# Fitting an antibody to a uL30-like ribosomal protein

Our starting design is an antibody Fv that sits against a helix of its target and the neighbouring strands and loops. The target is a large ribosomal subunit protein uL30-like ferredoxin-like fold domain-containing protein from Candidatus Pacearchaeota.

Target sequence: MIAVIRIKGQVKVRRDFEDTLNRLRLKKKYSCIVIENPKKEELGMIEKVRDFVAFGEIDSETYKKLIEARGKFSKSKTHFRLHPPRKGIESKKHFGVGKGVLGNNGKEINKLIMRML

Starting design: VH: EVQLLESGGGLVQPGGSLRLSCAASGLTSDDDVLTWVRQAPGKGLEWVSGIIEILRLPYYADSVKGRFTISRDNSKNTLYLQMNSLRAEDTAVYYCAKSAFEDMAIDYWGQGTLVTVSS VL: DIQMTQSPSSLSASVGDRVTITCRSSQGINNDLAWYQQKPEKAPQSLIYAASRLFSGVPSRFSGSGSGTDFTLTISNLQPEDFATYYCQQVYSIPLTFGGGTKVEIK

Predicted structure:
């Protein structure tokens, strides 16, 4: 089960990236999607926008807490609006570089999500 | 020319562990998809696990999730499958396979390595 | 998960025959279907991708068709080396599930 969080906002985003983000339902900064059984097309779209999002493997405990905190406005329980992360992030840096979160966070995505509830 | 060679199969007791290796040569792209496919004796093919190299995203069949871990060492061009908490139903020939990211259909198969889980 | 149903489970045919194997998916998969051939005691060999496109080196007597949920593999002018088990696989959505296989026996 993969979670994908839009980190970069809409300003000065090239149209093809914005179109891909919109197809993933990631229209606004800090929107989050959860995909249990990804299609190959969804994996391709995540790859294309990997410099605009944080993604990783969400566990069932974090998913349950995500639904409890943010699920009131999610009909499918697969799309959520998150708050800005507590203690901040470096929105232009990748995971592993300082406080960067872009790209693959692996299982650390669960900690990031908990900071954004 | 892509070549895939599996190793590490053998006999193991239930509850045991085993690590399979797949030596890959001729892989020239970051977007190759490497997978494990297994076949129990007299049975059909079953997709087990895959990794998308450029995203470093591992995927697992429900039957092995939490017990198996796929990984790749790019410096050695080697794909691994760490198998823990093995069960009798994990007995199979395990094939290493490669596909292109844009089309996930397998274009190269290894020859397979036999894993037998038995008391 | 997408279920893949192959039929028949086995068939017998003579050299020179035309045989047809079907594969049905439990939901639409566009043309994201592959076919593989497996001879006894051997690794699988890739035949077809994208429902209808032959892999390099595959004889032209093999053809694939279909889209959506219903797919066929056709072997025209069956040869002795074509006795094997044939598998379909959907490559539309993870997990990338296989069909149950169709064993083709030569009379």

All structures and effects here come from computation, with nothing measured by experiment. Binder residues are labelled heavy or light and numbered sequentially along each chain.

In CDR-H2, heavy Ile52 rests on target Leu43, heavy Ile54 and Leu55 on target Glu47, and heavy Leu57 on target Ile2 and Phe55. In CDR-H3, heavy Phe101 covers target Leu43 and Gly44. CDR-L3 follows target Pro38 to Lys40, and light Asp32 forms a salt bridge with that last lysine. Each trial mutates the best design so far, which we call the template.

## Light Tyr92Met

Light Tyr92 lies against target Lys39, hydrogen-bonds to it, and pairs backbone to backbone with target Lys40. Can you tell me whether Tyr92Met improves affinity?

No, predicted affinity drops, and the template stays. The variant cannot be placed reliably, but flexible methionine may support the lysine's long side chain less well than a flat ring.

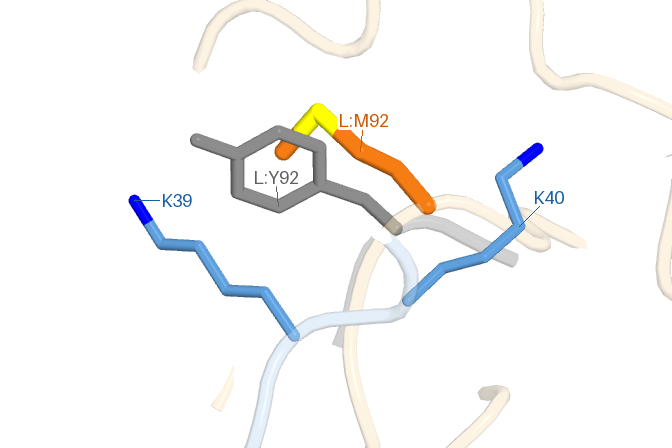
Light Tyr92Met is shown with the old side chain gray, the new one orange, and target Lys39 and Lys40 blue. In every panel, a dashed line is a polar contact in that particular model; the text goes by what most predictions agree on, which may be fewer bonds.

## Heavy Glu102Leu and light Tyr92Phe

Heavy Glu102 in CDR-H3 grazes target Lys40, while light Tyr92 holds target Lys39 and Lys40. True or false: heavy Glu102Leu with light Tyr92Phe strengthens binding?

False; modelled binding gets weaker, and neither is kept. No trustworthy pose emerges. Losing a negative charge near lysine could matter, as could losing the hydroxyl, but we cannot separate them.

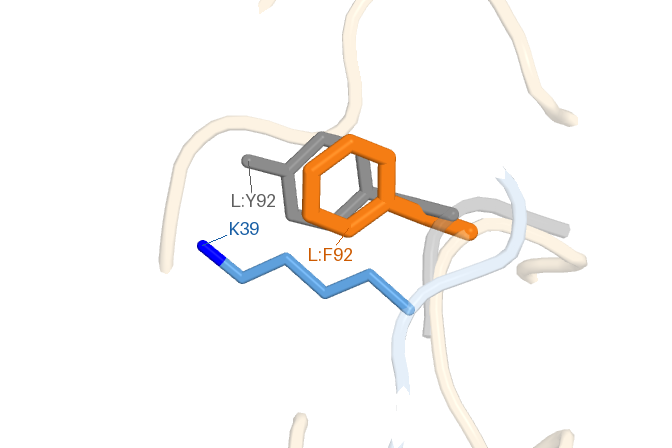
Light Tyr92Phe appears beside target Lys39.

## Light Ile94Tyr

Light Ile94 in CDR-L3 touches target Pro38, and their backbones share a hydrogen bond. Would you expect Ile94Tyr to loosen the hold?

No, the predicted hold tightens, and this becomes the template. Tyrosine keeps those contacts, reaches target Leu43 and adds a backbone hydrogen bond to target Asn37. New hydrogen bonds also join heavy Tyr59 to the backbone of target Glu36, and light Asp1 to target Asn37.

The larger ring probably fills space beside the leucine. The gain comes even though heavy Phe101 leaves target Leu43 and Gly44, and light Tyr92 loses its hydrogen bond to target Lys39.

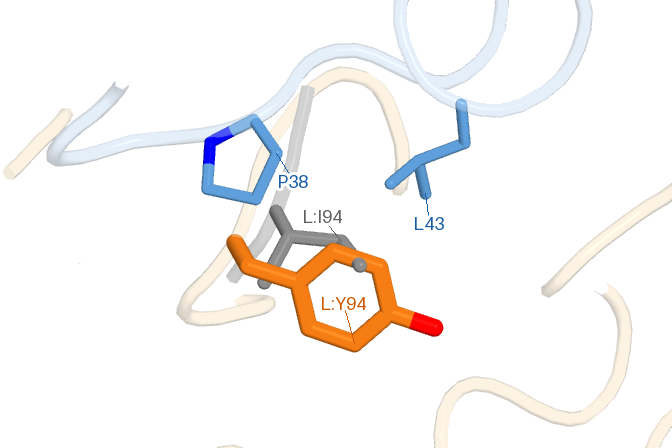
Light Ile94Tyr appears with target Pro38 and Leu43.

## Heavy Leu34Tyr

Heavy Leu34 in CDR-H1 has no lasting contact with the target. Is the Leu34Tyr variant a stronger binder?

No, it is predicted to be far weaker and is dropped. Its pose is uncertain, and contacts offer no explanation. Perhaps the ring crowds the antibody's own interior.

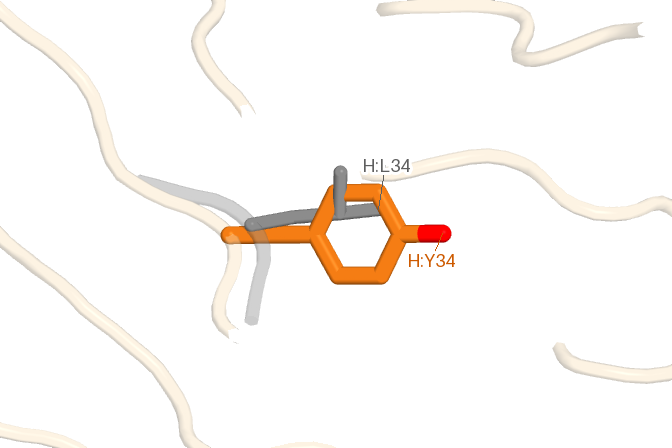
Heavy Leu34Tyr is laid onto the template's pose, with no target residue near enough to draw.

## Heavy Ile52Leu

Heavy Ile52 leans on target Leu43. Does Ile52Leu retain, exceed or fall short of the template's binding?

It falls far short in the prediction, so isoleucine stays. We have no dependable pose, but since these residues are isomers, shape seems to matter here beyond hydrophobicity.

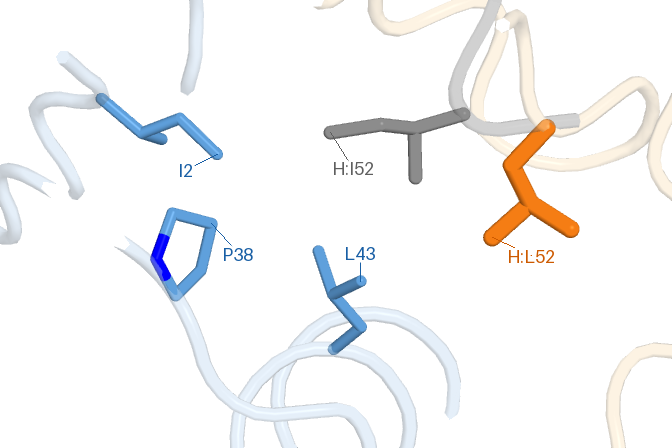
Heavy Ile52Leu appears with target Ile2, Pro38 and Leu43.

## Heavy Leu55Gly

Heavy Leu55 nestles among target Leu43, Ile46, Glu47 and Phe55, with a backbone hydrogen bond to target Asn104. So if I introduce Leu55Gly, does binding go down?

Yes, computed binding drops sharply, and we keep leucine. The variant finds no convincing placement. Glycine probably empties a largely hydrophobic pocket and makes the loop floppier.

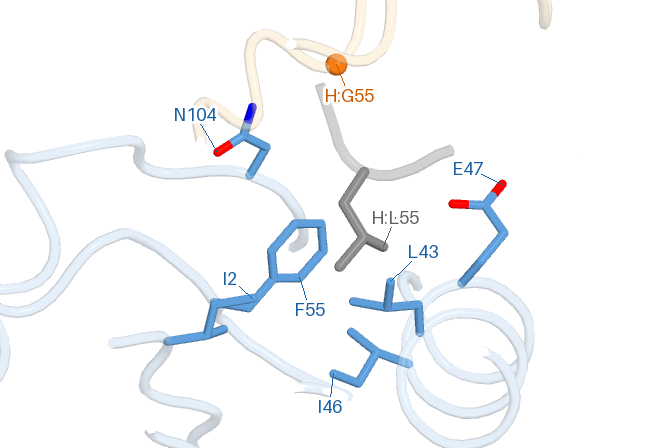
Heavy Leu55Gly is laid onto the template's pose among target Ile2, Leu43, Ile46, Glu47, Phe55 and Asn104.

## Heavy Leu57Tyr

Heavy Leu57 contacts target Ile2, Phe55, Gly56 and Asn104. Could you say whether Leu57Tyr improves affinity?

No, predicted affinity falls steeply, and the template stands. Without a reliable pose, we can only suspect that the long, polar-tipped ring fits poorly against the target's strands.

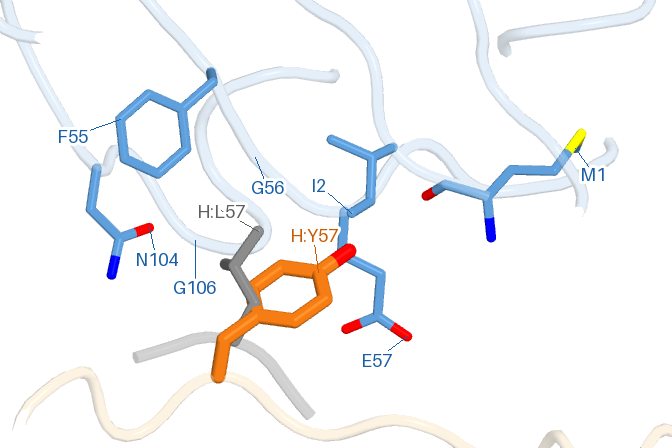
Heavy Leu57Tyr is laid onto the template's pose near target Met1, Ile2, Phe55, Gly56, Glu57, Asn104 and Gly106.

## Heavy Asp31Arg

Heavy Asp31 in CDR-H1 makes no consistent target contact. True or false: Asp31Arg strengthens binding?

True, modelled binding improves, and arginine joins the template. It only brushes target Glu47, so the likely benefit is electrostatic: a long, positive side chain replaces a negative one near that glutamate.

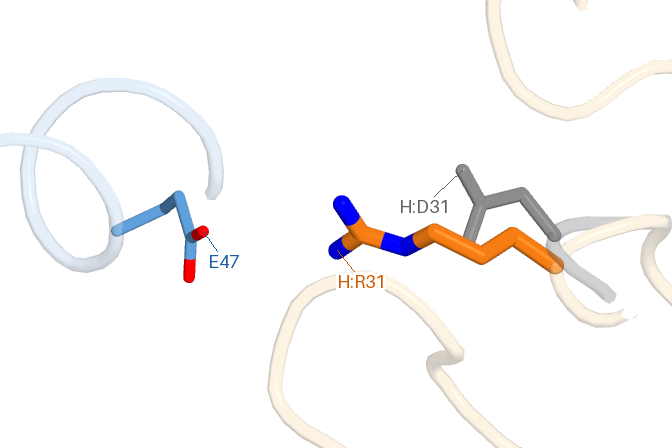
Heavy Asp31Arg appears with target Glu47.

## Light Tyr94Ile

Light Tyr94 engages target Asn37, Pro38 and Leu43. Would you expect the reversal, Tyr94Ile, to loosen the hold?

Yes, the predicted hold loosens, so tyrosine remains. Isoleucine keeps only target Pro38. Heavy Phe101 returns to the helix, but heavy Ile54 and Leu55 lose target Leu43, and heavy Leu57 loses target Gly56. This suggests that the tyrosine also helps seat CDR-H2.

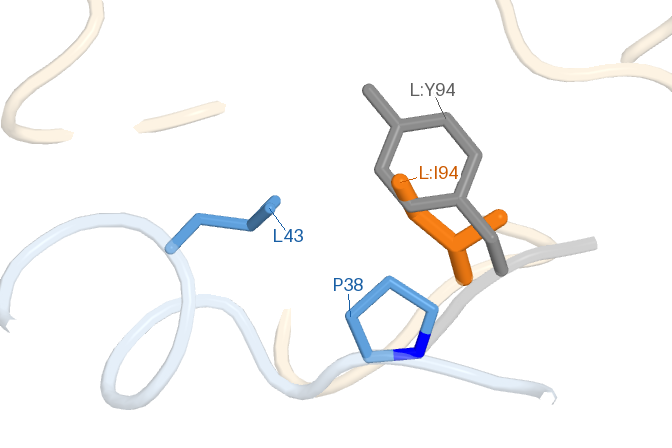
Light Tyr94Ile appears with target Pro38 and Leu43.

## Heavy Leu57Gln

Heavy Leu57 still lies across target Ile2, Phe55, Gly56 and Asn104. Is the Leu57Gln variant a stronger binder?

No, it is computed to be much weaker and is discarded. Its placement is unresolved. Glutamine, like tyrosine, presumably lacks the compact nonpolar shape that suits this patch.

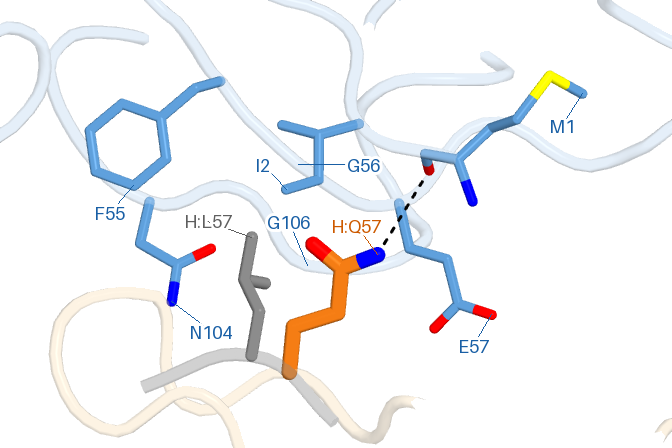
Heavy Leu57Gln appears with target Met1, Ile2, Phe55, Gly56, Glu57, Asn104 and Gly106.

## Light Ser93Val

Light Ser93 hydrogen-bonds to the backbone of target Asn37 and touches target Lys39. Does Ser93Val match, exceed or fall short of the template?

Its predicted binding falls short, and serine stays. Valine touches target Asn37, Pro38 and Lys39, but the serine's hydrogen bond disappears, as does that between light Asp1 and target Asn37. Broader contact apparently cannot repay those polar interactions.

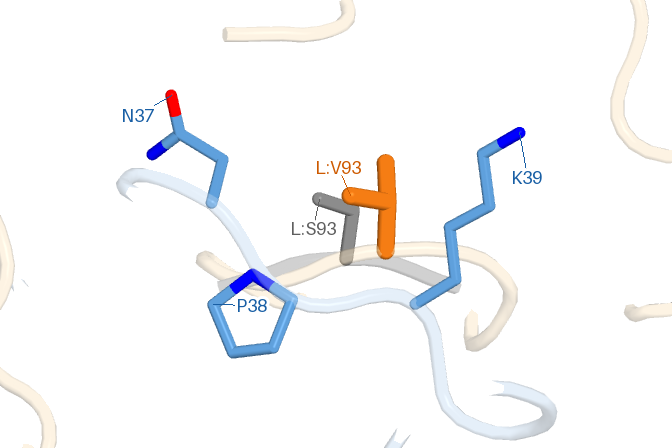
Light Ser93Val appears with target Asn37, Pro38 and Lys39.

## Heavy Ile54Thr and light Pro95Asp

Heavy Ile54 rests on target Leu43 and Glu47, while light Pro95 skims target Asn37. If I introduce heavy Ile54Thr and light Pro95Asp, does binding go down?

Yes, modelled binding plunges, and both are dropped. No clear pose results. Threonine offers less hydrophobic surface, and losing proline may relax CDR-L3; either or both could be responsible.

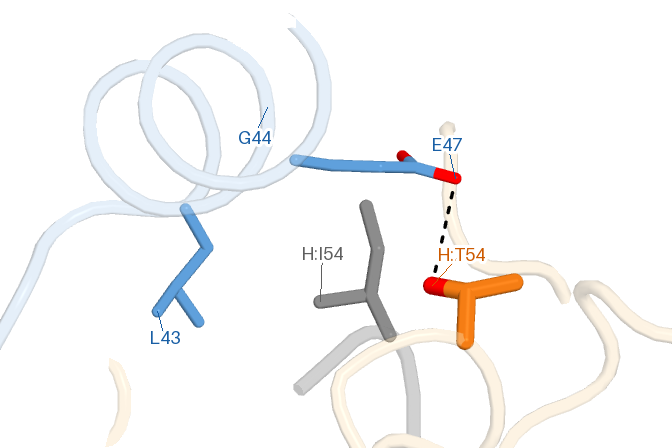
Heavy Ile54Thr appears with target Leu43, Gly44 and Glu47.

## Heavy Leu55Met and light Tyr92Asp

Heavy Leu55 sits between the helix and target Phe55, and light Tyr92 supports target Lys39. Can you tell me whether heavy Leu55Met with light Tyr92Asp improves affinity?

No, predicted affinity drops, and the template is unchanged. Both positions keep their backbone hydrogen bonds. Methionine trades target Glu47 for Ile2, aspartate loses target Lys39, and light Ser93 loses its bond to target Asn37. The missing ring may contribute, though neither mutation is tested alone.

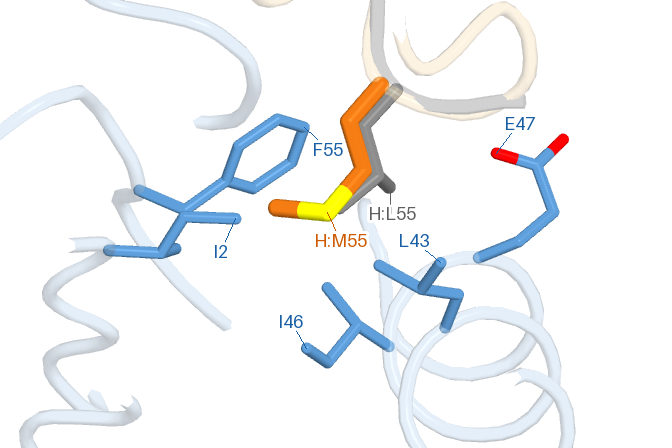
Heavy Leu55Met appears with target Ile2, Leu43, Ile46, Glu47 and Phe55.

## Heavy Ile52Thr

Heavy Ile52 still meets target Leu43. True or false: Ile52Thr strengthens binding?

False; computed binding gets far weaker, and isoleucine remains. Threonine makes no stable target contact, and heavy Tyr59 loses its hydrogen bonds to target Glu36 and Asn37. Taken with leucine's result, this suggests a need for both isoleucine's branching and its nonpolar bulk.

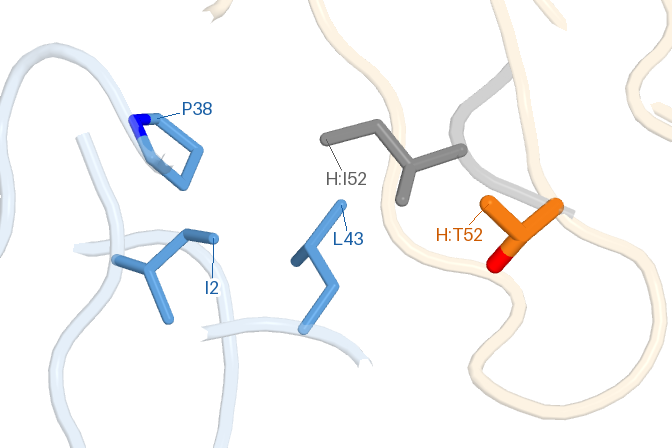
Heavy Ile52Thr appears with target Ile2, Pro38 and Leu43.

## Heavy Asp32Tyr and Tyr59Ile

Heavy Asp32 in CDR-H1 has no regular target partner. Heavy Tyr59 in CDR-H2 touches target Pro38 and hydrogen-bonds to target Glu36 and Asn37. Would you expect Asp32Tyr with Tyr59Ile to loosen the hold?

No, the predicted hold tightens, and both enter the template. Yet heavy Tyr32 finds no steady partner, and heavy Ile59 merely grazes target Pro38 and Leu43, so their own contacts do not explain it.

Elsewhere, heavy Ile54 exchanges target Leu43 for Arg50, heavy Pro58 meets target Glu57, and heavy Phe101 regains target Leu43, while heavy Leu57 loses target Phe55 and Gly56. The loops may settle more favorably, but neither mutation can take individual credit.

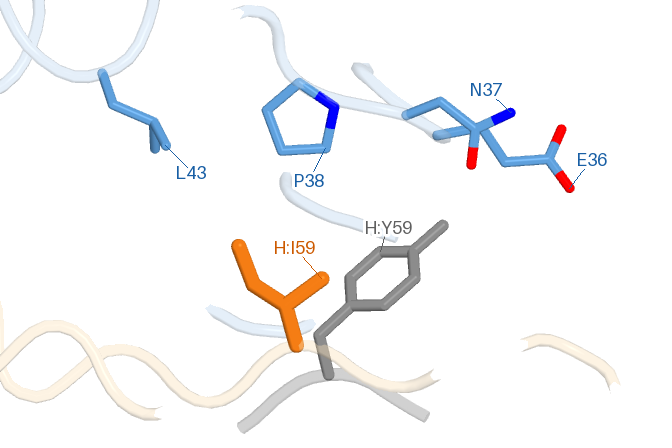
Heavy Tyr59Ile appears with target Glu36, Asn37, Pro38 and Leu43.

## Heavy Glu102Tyr and Met104Gln

In CDR-H3, heavy Glu102 brushes target Lys40 and heavy Met104 presses against it. Is the variant with Glu102Tyr and Met104Gln a stronger binder?

No, it is predicted to be far weaker, and neither is kept. Both new residues only skim the lysine. Light Asp32 gains close contact with it, but heavy Ile54 loses target Arg50. The cost may lie in losing methionine's nonpolar cover, glutamate's charge, or both.

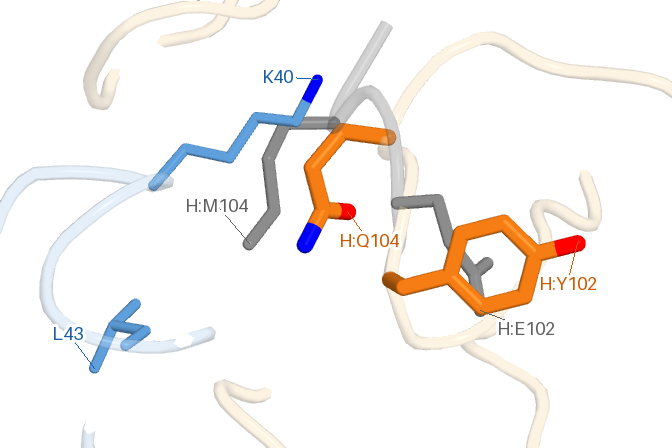
Heavy Met104Gln and Glu102Tyr appear with target Lys40 and Leu43.

## Heavy Leu57Met

Heavy Leu57 now rests only on target Ile2. Does Leu57Met retain, exceed or fall short of the template's binding?

It falls far short in the prediction, and leucine stays. Methionine keeps target Ile2 and adds Glu57. However, heavy Leu55 shifts from target Ile46 and Glu47 to Ile2 and Gly56, and heavy Ile54 loses target Arg50. The longer side chain may draw CDR-H2 off the helix.

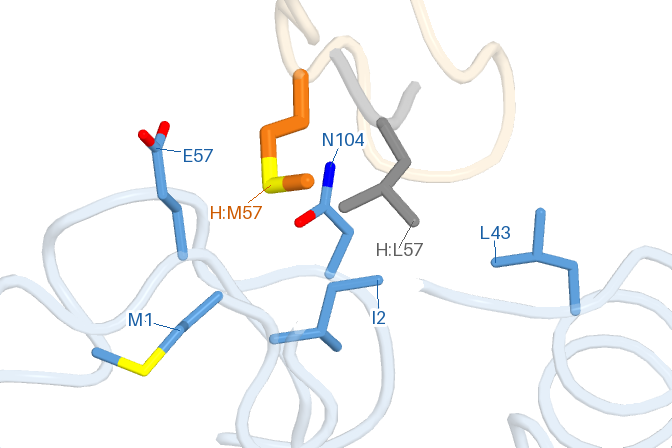
Heavy Leu57Met appears with target Met1, Ile2, Leu43, Glu57 and Asn104.

## What this target wants

The best design carries light Ile94Tyr with heavy Asp31Arg, Asp32Tyr and Tyr59Ile. It is predicted to bind far better than the start, through a confidently modelled interface.

Final design: VH: EVQLLESGGGLVQPGGSLRLSCAASGLTSDRYVLTWVRQAPGKGLEWVSGIIEILRLPIYADSVKGRFTISRDNSKNTLYLQMNSLRAEDTAVYYCAKSAFEDMAIDYWGQGTLVTVSS VL: DIQMTQSPSSLSASVGDRVTITCRSSQGINNDLAWYQQKPEKAPQSLIYAASRLFSGVPSRFSGSGSGTDFTLTISNLQPEDFATYYCQQVYSYPLTFGGGTKVEIK

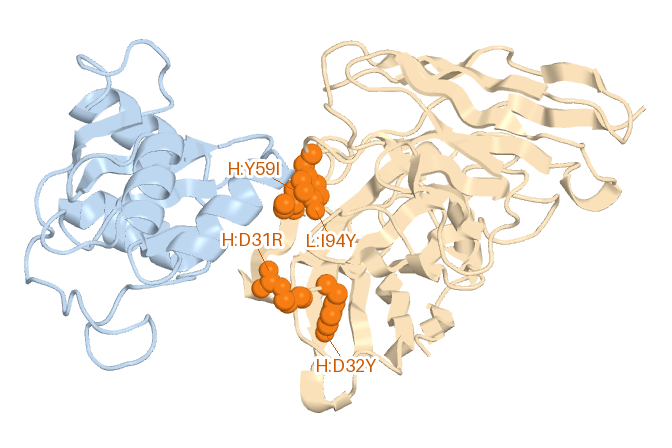
The final complex shows the target in pale blue, the binder in pale orange, and side chains changed from the start as orange spheres.

The predictions favor branched hydrophobic side chains in CDR-H2: heavy Ile52 on target Leu43, heavy Ile54 on target Glu47 and Arg50, heavy Leu55 among target Ile46, Glu47 and Phe55, and heavy Leu57 on target Ile2. Heavy Phe101 also covers the helix, though it is never varied.

In CDR-L3, they favor a tyrosine at light 94 spanning target Pro38 and Leu43, a small hydrogen-bonding serine at light 93, and a tyrosine at light 92 beside target Lys39. Complementary charges complete the modelled interface: heavy Arg31 forms a salt bridge with target Glu47, and light Asp32 with target Lys40, which heavy Met104 flanks.

They disfavor extra bulk at heavy 34, removing the side chain at heavy 55, and polar replacements at heavy 52 and 57, where even conservative hydrophobic swaps carry a large predicted cost.